Client: The target is nucleoside diphosphate kinase: MSQTERTFIAIKPDGVQRGLVSNIIGRFEKRGYKLVAIKLVQATEALLNEHYAEHVGKPFFPKMCNFMMSGPIVAMVWEGKDVVKQGRKMLGATNPQDSDMGTIRGDFGIDLGRNVCHGSDSVASAEREIKIWFNENEIVNWSANQSIWIYE

The starting design is a 90-residue minibinder: RELNKKERKELLKEMTRIFKQIEREARKKVKNPKQEKILDEFRDQLDDLFEFFLVNLRQGGSDLETAAEAILETAFEKYEEFVEEVKANQ

Predicted structure:
């Protein structure tokens, strides 16, 4: 269970446009997390209606869709111990000015409205978001040879 | 009616103040580790809503005040749910 926990991480259109993809992937890999799915995706209204289901119909929702559809997104699934909580810590606070040095937003973000990335806020949310963004056949089960050096 | 640059700055200040106040009030409700996890989840919901606000603020338009009001209404609904969840986990 603990080493098989998974989270959904997305690099949003601003992060992709800024060329931050390799740096963000590298952060998770160097930490020791296992990449089990990745794709470059153009979000559709249908996808975003599922992702943001509780906000569909709200007056603020259409402009979020405009933003998320303004360019490609890198969608990812990362696996490892405590990865949901640790992934969010690695991303940093929503406001990059409040994010610690060493976090993705603290190192790469400046403006509050250009916060680069998204990460699941709970195990339950991660399971839901993974199913929304990925088909089962897009997720790869594989063994990382270096696991004996990351976990005791 | 579309807000001018000064009015958008004032809206940002006011929404920031309100969201910070909601977070402070939520913090006061938490006394144990189980409730701390509930607070963390609520803070994430607030962060998501504030991001929605910022995206709307940047794009502007005549519906910005309506969007901001709806964001605030949603934030208060989430706060009420948070308070009830904290009470249920004393």
């Amino acid at each position: 269970m603990s080493q098989t926990e998974r989270t959904f991480i997305a690099i949003k259109p601003d992060g992709v446009q800024r060329g931050l993809v390799s740096n963000i992937i590298g952060r998770f890999e160097k930490r020791g997390y296992k990449l089990v799915a990745i794709k470059l995706v153009q979000a559709t209204e249908a996808l975003l209606n599922e992702h943001y289901a509780e906000h569909v119909g709200k007056p603020f929702f259409p402009k979020m869709c405009n933003f998320m559809m303004s360019g490609p997104i890198v969608a990812m699934v990362w696996e490892g111990k405590d990865v949901v909580k640790q992934g969010r810590k690695m991303l940093g606070a929503t406001n990059p000015q409040d994010s610690d040095m060493g976090t993705i937003r603290g190192d790469f973000g400046i403006d509050l409205g250009r916060n680069v990335c998204h990460g699941s806020d709970s195990v339950a949310s991660a399971e839901r978001e993974i199913k929304i963004w990925f088909n089962e056949n897009e997720i790869v089960n594989w063994s990382a040879n270096q696991s004996i050096w990351i976990y005791e | 009616r579309e807000l001018n640059k000064k009015e958008r700055k004032e809206l940002l200040k006011e929404m920031t103040r309100i969201f910070k106040q909601i977070e402070r009030e939520a913090r006061k409700k938490v006394k144990n580790p189980k409730q701390e996890k509930i607070l963390d989840e609520f803070r994430d919901q607030l962060d998501d809503l504030f991001e929605f606000f910022l995206v709307n603020l940047r794009q502007g338009g005549s519906d910005l005040e309506t969007a901001a009001e709806a964001i605030l209404e949603t934030a208060f609904e989430k706060y009420e749910e948070f308070v009830e969840e904290v009470k249920a986990n004393q």

Where do they meet?

Consultant: The binder's second and third helices lie against the target's stretch from Tyr52 to Phe67, rich in aromatic residues and lysines. The second helix also reaches the target's Lys12, Arg88, Thr94, Asp121 and the loop around Leu112. The structures are computed, and every effect I describe comes from rating a modelled interface, with nothing measured.

Client: What happens with glycine in place of Val55, in the binder's second helix?

Consultant: Predicted affinity is far lower. Valine rests against the target's Lys63, Met64 and Phe67, whereas the mutant has no reliable placement. Glycine removes that nonpolar surface and tends to loosen helices, and either could account for the loss.

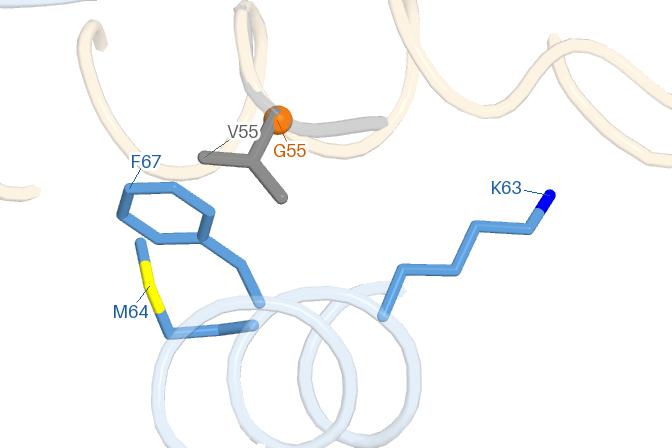
Glycine in place of Val55, overlaid on the earlier pose near Lys63, Met64 and Phe67, with the old side chain gray, the new residue orange and target residues blue. In every panel, a dashed line is a polar contact in that particular model; the description keeps to bonds found in a majority of the models.

Client: And tyrosine in place of Asn56, next door?

Consultant: Computed binding goes down sharply. Asparagine hydrogen-bonds to the backbone of the target's Phe60 and nestles against Phe60 and Lys63. With tyrosine the binding mode is uncertain; its ring is probably too large for a spot that suits a short polar group.

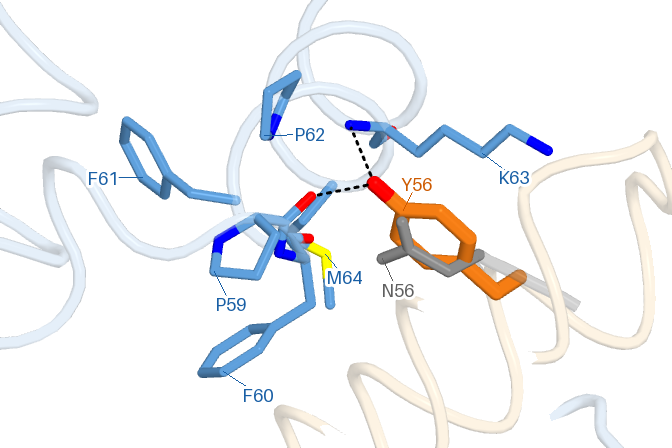
Tyrosine in place of Asn56, beside target residues Pro59 through Met64.

Client: How about arginine in place of Lys78, in the third helix?

Consultant: Predicted binding is essentially unchanged. Lysine forms a salt bridge with the target's Glu54, while arginine only grazes Glu54 and His55, so that bridge may contribute little. The starting sequence remains the working design.

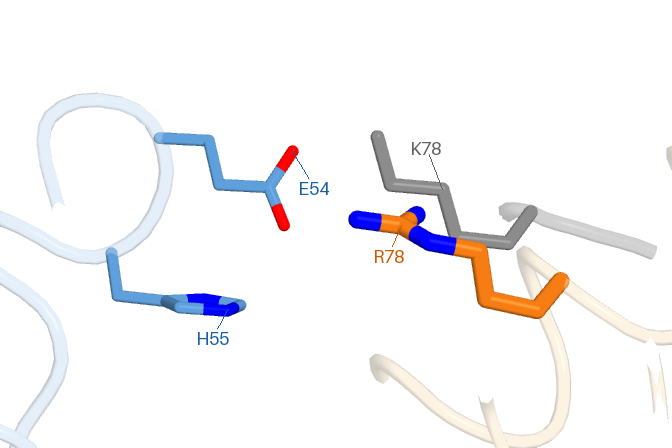
Arginine in place of Lys78, near the target's Glu54 and His55.

Client: What does valine in place of Ala70 do, in the same helix?

Consultant: Predicted affinity decreases steeply. Alanine's methyl group sits against the target's Pro59 and Phe60, and the mutant finds no dependable fit. There seems to be too little room for a branched side chain.

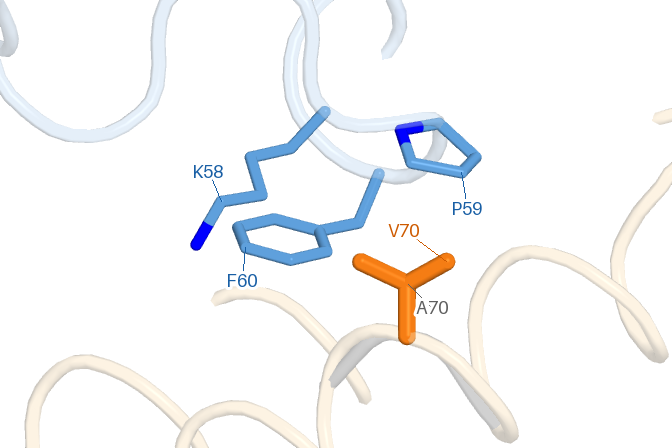
Valine in place of Ala70, overlaid on the earlier pose by the target's Lys58, Pro59 and Phe60.

Client: Then glutamine in place of Ala70?

Consultant: That mutant also scores far below the working design. Alanine's fit against the target's Pro59 and Phe60 again gives way to an uncertain pose. Since a flexible polar residue fares like a branched nonpolar one, size is the likely problem.

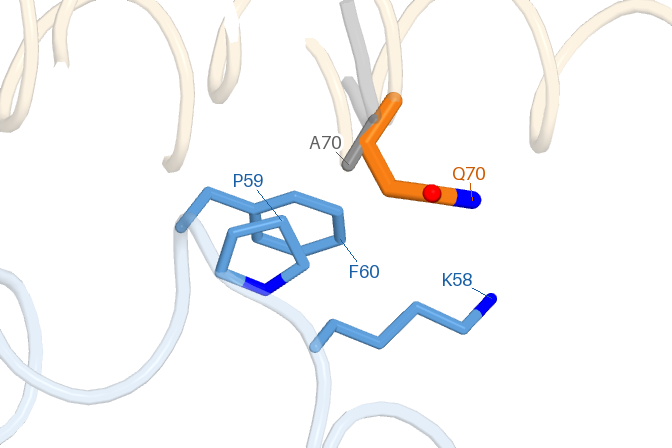
Glutamine in place of Ala70, with the target's Lys58, Pro59 and Phe60.

Client: Back in the second helix, what about aspartate in place of Glu51?

Consultant: Predicted affinity is much higher. Glutamate makes a salt bridge with the target's Lys12; aspartate keeps it and adds a hydrogen bond to the target's Asn115. Being one carbon shorter apparently positions the carboxylate to serve both partners. This mutant becomes the working design.

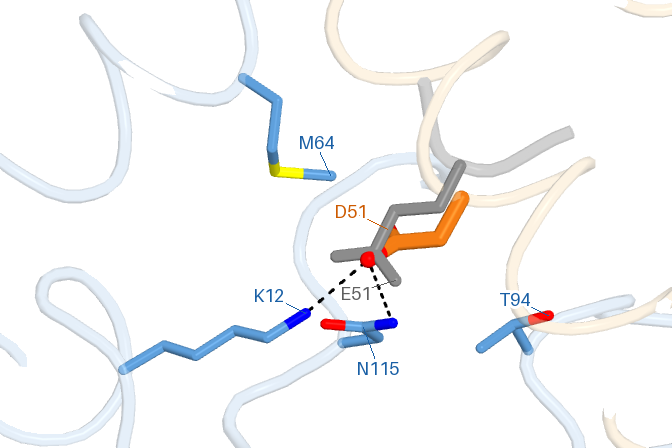
Aspartate in place of Glu51, among the target's Lys12, Met64, Thr94 and Asn115.

Client: What comes of proline in place of Glu23, in the first helix?

Consultant: Computed binding stays about level. Glutamate lies near the target's Asp98, another negative charge, and proline makes no lasting contact. Perhaps the repulsion is minor, or relieving it is offset by proline's strain on the helix. The swap is not kept.

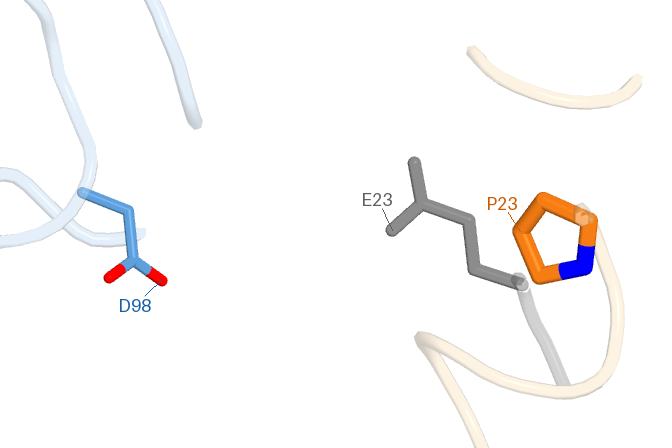
Proline in place of Glu23, with the target's Asp98.

Client: And lysine in place of Glu23?

Consultant: Predicted binding is greatly reduced. Reversing the charge near the target's Asp98 might suggest a salt bridge, yet the mutant cannot be placed with confidence. The contacts do not explain this result.

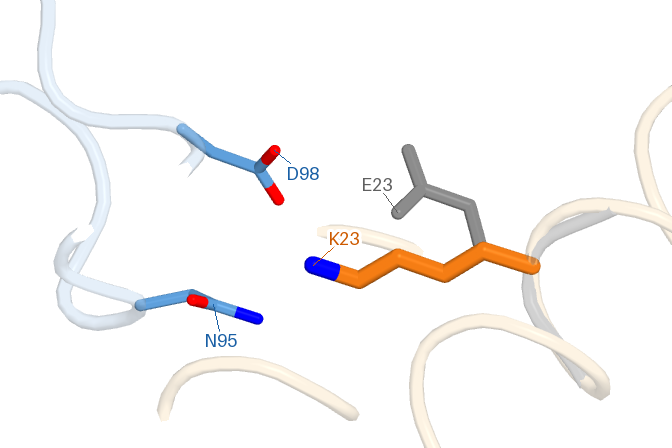
Lysine in place of Glu23, overlaid on the earlier pose near the target's Asn95 and Asp98.

Client: How does alanine in place of Arg58 fare, late in the second helix?

Consultant: It scores about the same as the working design. Arginine leans on the target's Arg114 despite their matching charges, while alanine just brushes the target's Gly113. The binder's Leu54 also picks up the target's Thr94 and Asn95. Losses and gains may cancel, and Arg58 stays.

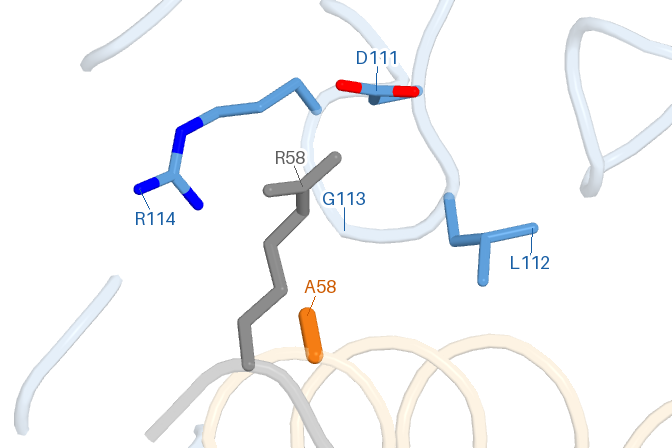
Alanine in place of Arg58, beside target residues Asp111 through Arg114.

Client: What about tryptophan in place of Ile71, in the third helix?

Consultant: Predicted affinity is lower. Both side chains press against the target's Phe60, and the mutant even adds contacts, from binder Asp47, Leu49 and Asp51 to target Thr94, Phe60 and Met64 respectively. Those gains don't account for a decline. The bulky ring may fit less comfortably than isoleucine.

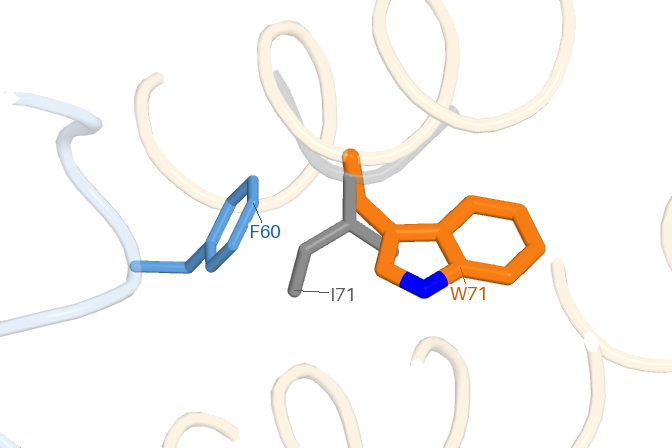
Tryptophan in place of Ile71, against the target's Phe60.

Client: And valine in place of Ala70, now that the binder carries Asp51?

Consultant: Once more, computed binding goes down a long way. Alanine still lies against the target's Pro59 and Phe60, and valine again leaves the complex poorly defined. The apparent lack of room holds in both backgrounds.

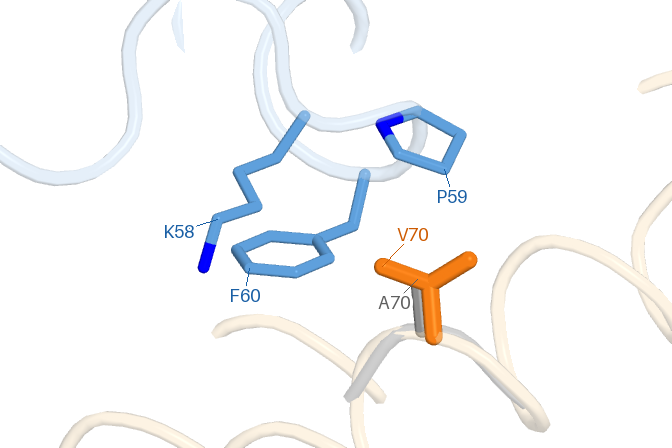
Valine in place of Ala70, overlaid on the Asp51 design's pose by the target's Lys58, Pro59 and Phe60.

Client: What follows from serine in place of Asp47, in the second helix?

Consultant: Predicted affinity decreases greatly. Asp47 hydrogen-bonds through its backbone to the target's Thr94, but serine holds no stable contact. The binder shifts, and its Arg58 comes away from the target's Arg114. Serine has the same backbone, so the effect is presumably indirect: the negative charge may help align the helix near the target's Arg88 and Arg105.

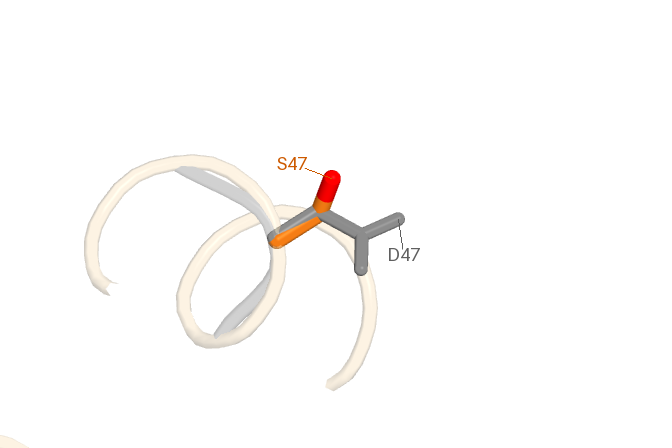
Serine in place of Asp47, with the earlier binder overlaid on the mutant's pose.

Client: How about lysine in place of Gln59, at the end of that helix?

Consultant: The mutant scores far below the working design. Glutamine lies along the target's Lys63 and hydrogen-bonds to its backbone, whereas lysine yields no trustworthy pose. Putting a positive charge beside Lys63 is a plausible cause.

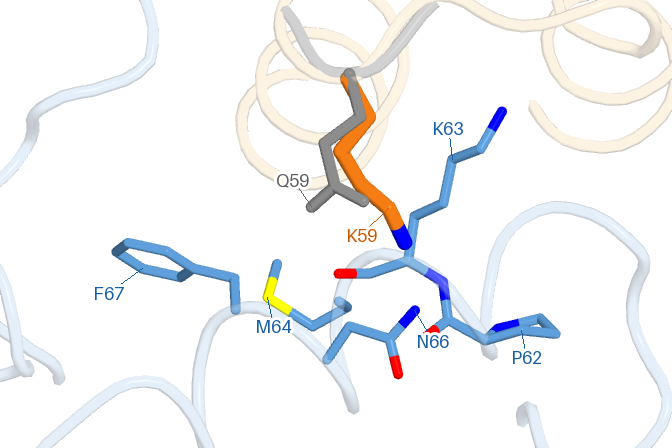
Lysine in place of Gln59, overlaid on the earlier pose near the target's Lys63, Asn66 and Phe67.

Client: What does valine in place of Thr66 do, in the third helix?

Consultant: Predicted binding is strongly reduced. Both residues touch the target's Pro59, though in the mutant the binder's Val55 loses the target's Lys63. That hardly explains so large a drop. The two side chains have similar shapes, so threonine's hydroxyl may matter, perhaps within the binder itself.

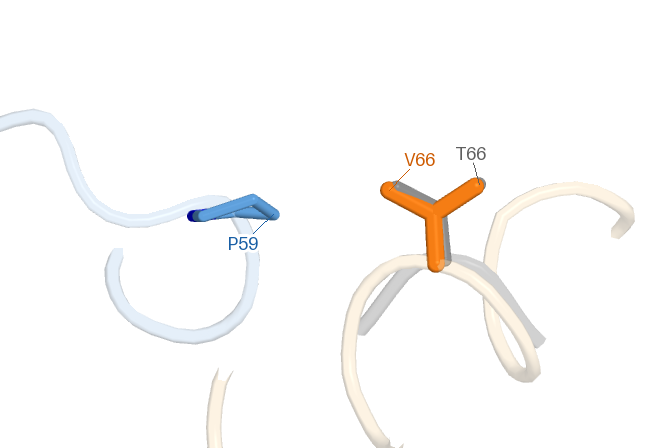
Valine in place of Thr66, next to the target's Pro59.

Client: And leucine in place of Gln59?

Consultant: Predicted binding is more or less unchanged. Leucine gives up the hydrogen bond but still lies against the target's Lys63. Elsewhere, binder Asp47 gains a hydrogen bond to the backbone of target Thr94 and a salt bridge with target Arg105, and binder Phe50 meets target Asn95. Glutamine's bond thus looks replaceable, which supports charge as the trouble with lysine. The working design keeps Gln59.

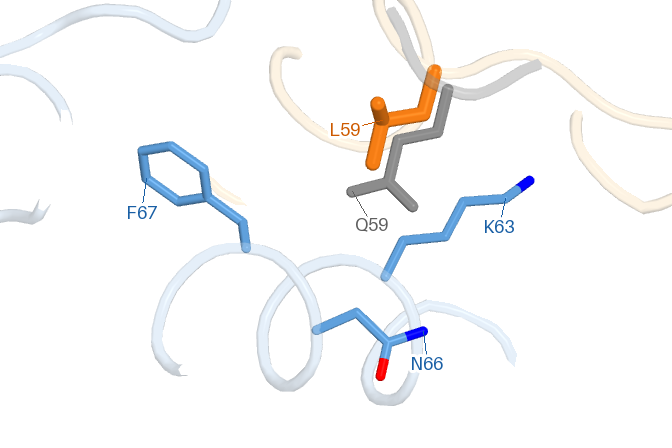
Leucine in place of Gln59, with the target's Lys63, Asn66 and Phe67.

Client: What about phenylalanine in place of Asp44, in the second helix?

Consultant: Predicted affinity increases. Aspartate forms a salt bridge with the target's Arg88 but also sits against its negative Asp121. Phenylalanine retains the backbone hydrogen bond to Arg88 and covers the target's Lys85 as well as Arg88 and Asp121. The binder's Asp47 takes over the bridge to Arg88 and hydrogen-bonds to the target's Thr94 backbone, although binder Val55 loses target Phe67. The ring probably benefits from the long nonpolar stems of lysine and arginine, while removing an acid beside Asp121. This swap is kept.

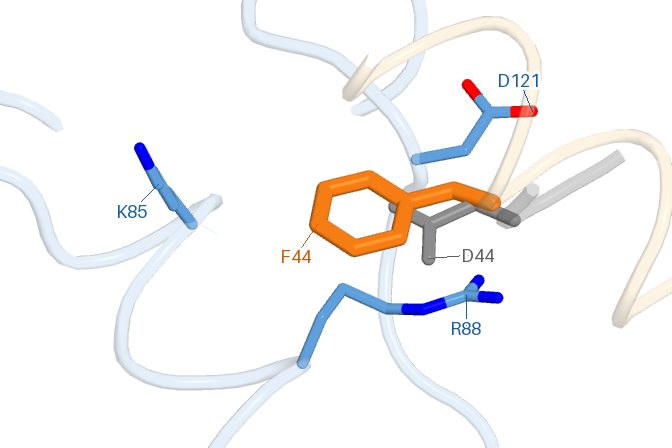
Phenylalanine in place of Asp44, against the target's Lys85, Arg88 and Asp121.

Client: Which design comes out best overall?

Consultant: The one with aspartate in place of Glu51 and phenylalanine in place of Asp44. Its predicted affinity is far higher than the starting design's, and its interface is modelled with confidence.

Its sequence is: RELNKKERKELLKEMTRIFKQIEREARKKVKNPKQEKILDEFRFQLDDLFDFFLVNLRQGGSDLETAAEAILETAFEKYEEFVEEVKANQ

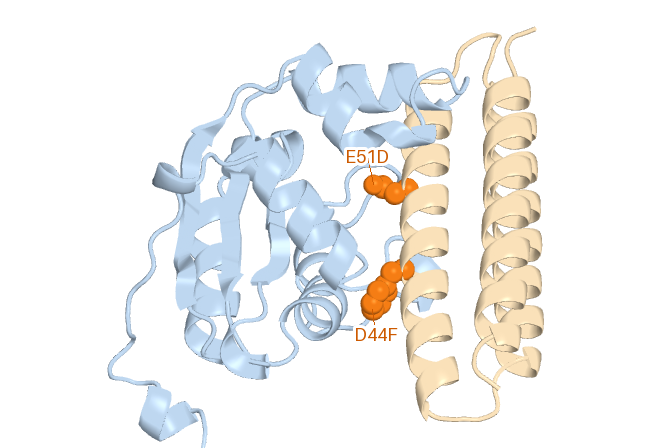
The whole final complex, with the target pale blue, the binder pale orange and the swapped side chains, Phe44 and Asp51, as orange spheres.

Client: So what does this target want from a binder?

Consultant: Along the binder's second helix, the predictions favor an aromatic ring followed by short acids. Phe44 lies over the target's Lys85 and Arg88, Asp47 engages the target's Arg88, Arg105 and Thr94, and Asp51 links the target's Lys12 and Asn115.

Around the target's Pro59, Phe60 and Lys63, they favor a close fit from modest side chains: nonpolar Val55, hydrogen-bonding Asn56, Thr66 with its hydroxyl, tiny Ala70 and aliphatic Ile71. The binder's Phe52 sits among the target's Tyr52, His55, Phe60, Phe61 and Met64 and looks central, though no swap tests it. There is more latitude at binder position 58, which tolerates alanine, at 78, which tolerates arginine, and at 59, where neutral glutamine and leucine both serve.

The predictions argue against added bulk at binder positions 56, 70 and 71, glycine at 55, serine at 47, valine at 66, and lysine at 23 or 59. Extra contacts or an inviting opposite charge do not by themselves ensure better predicted binding.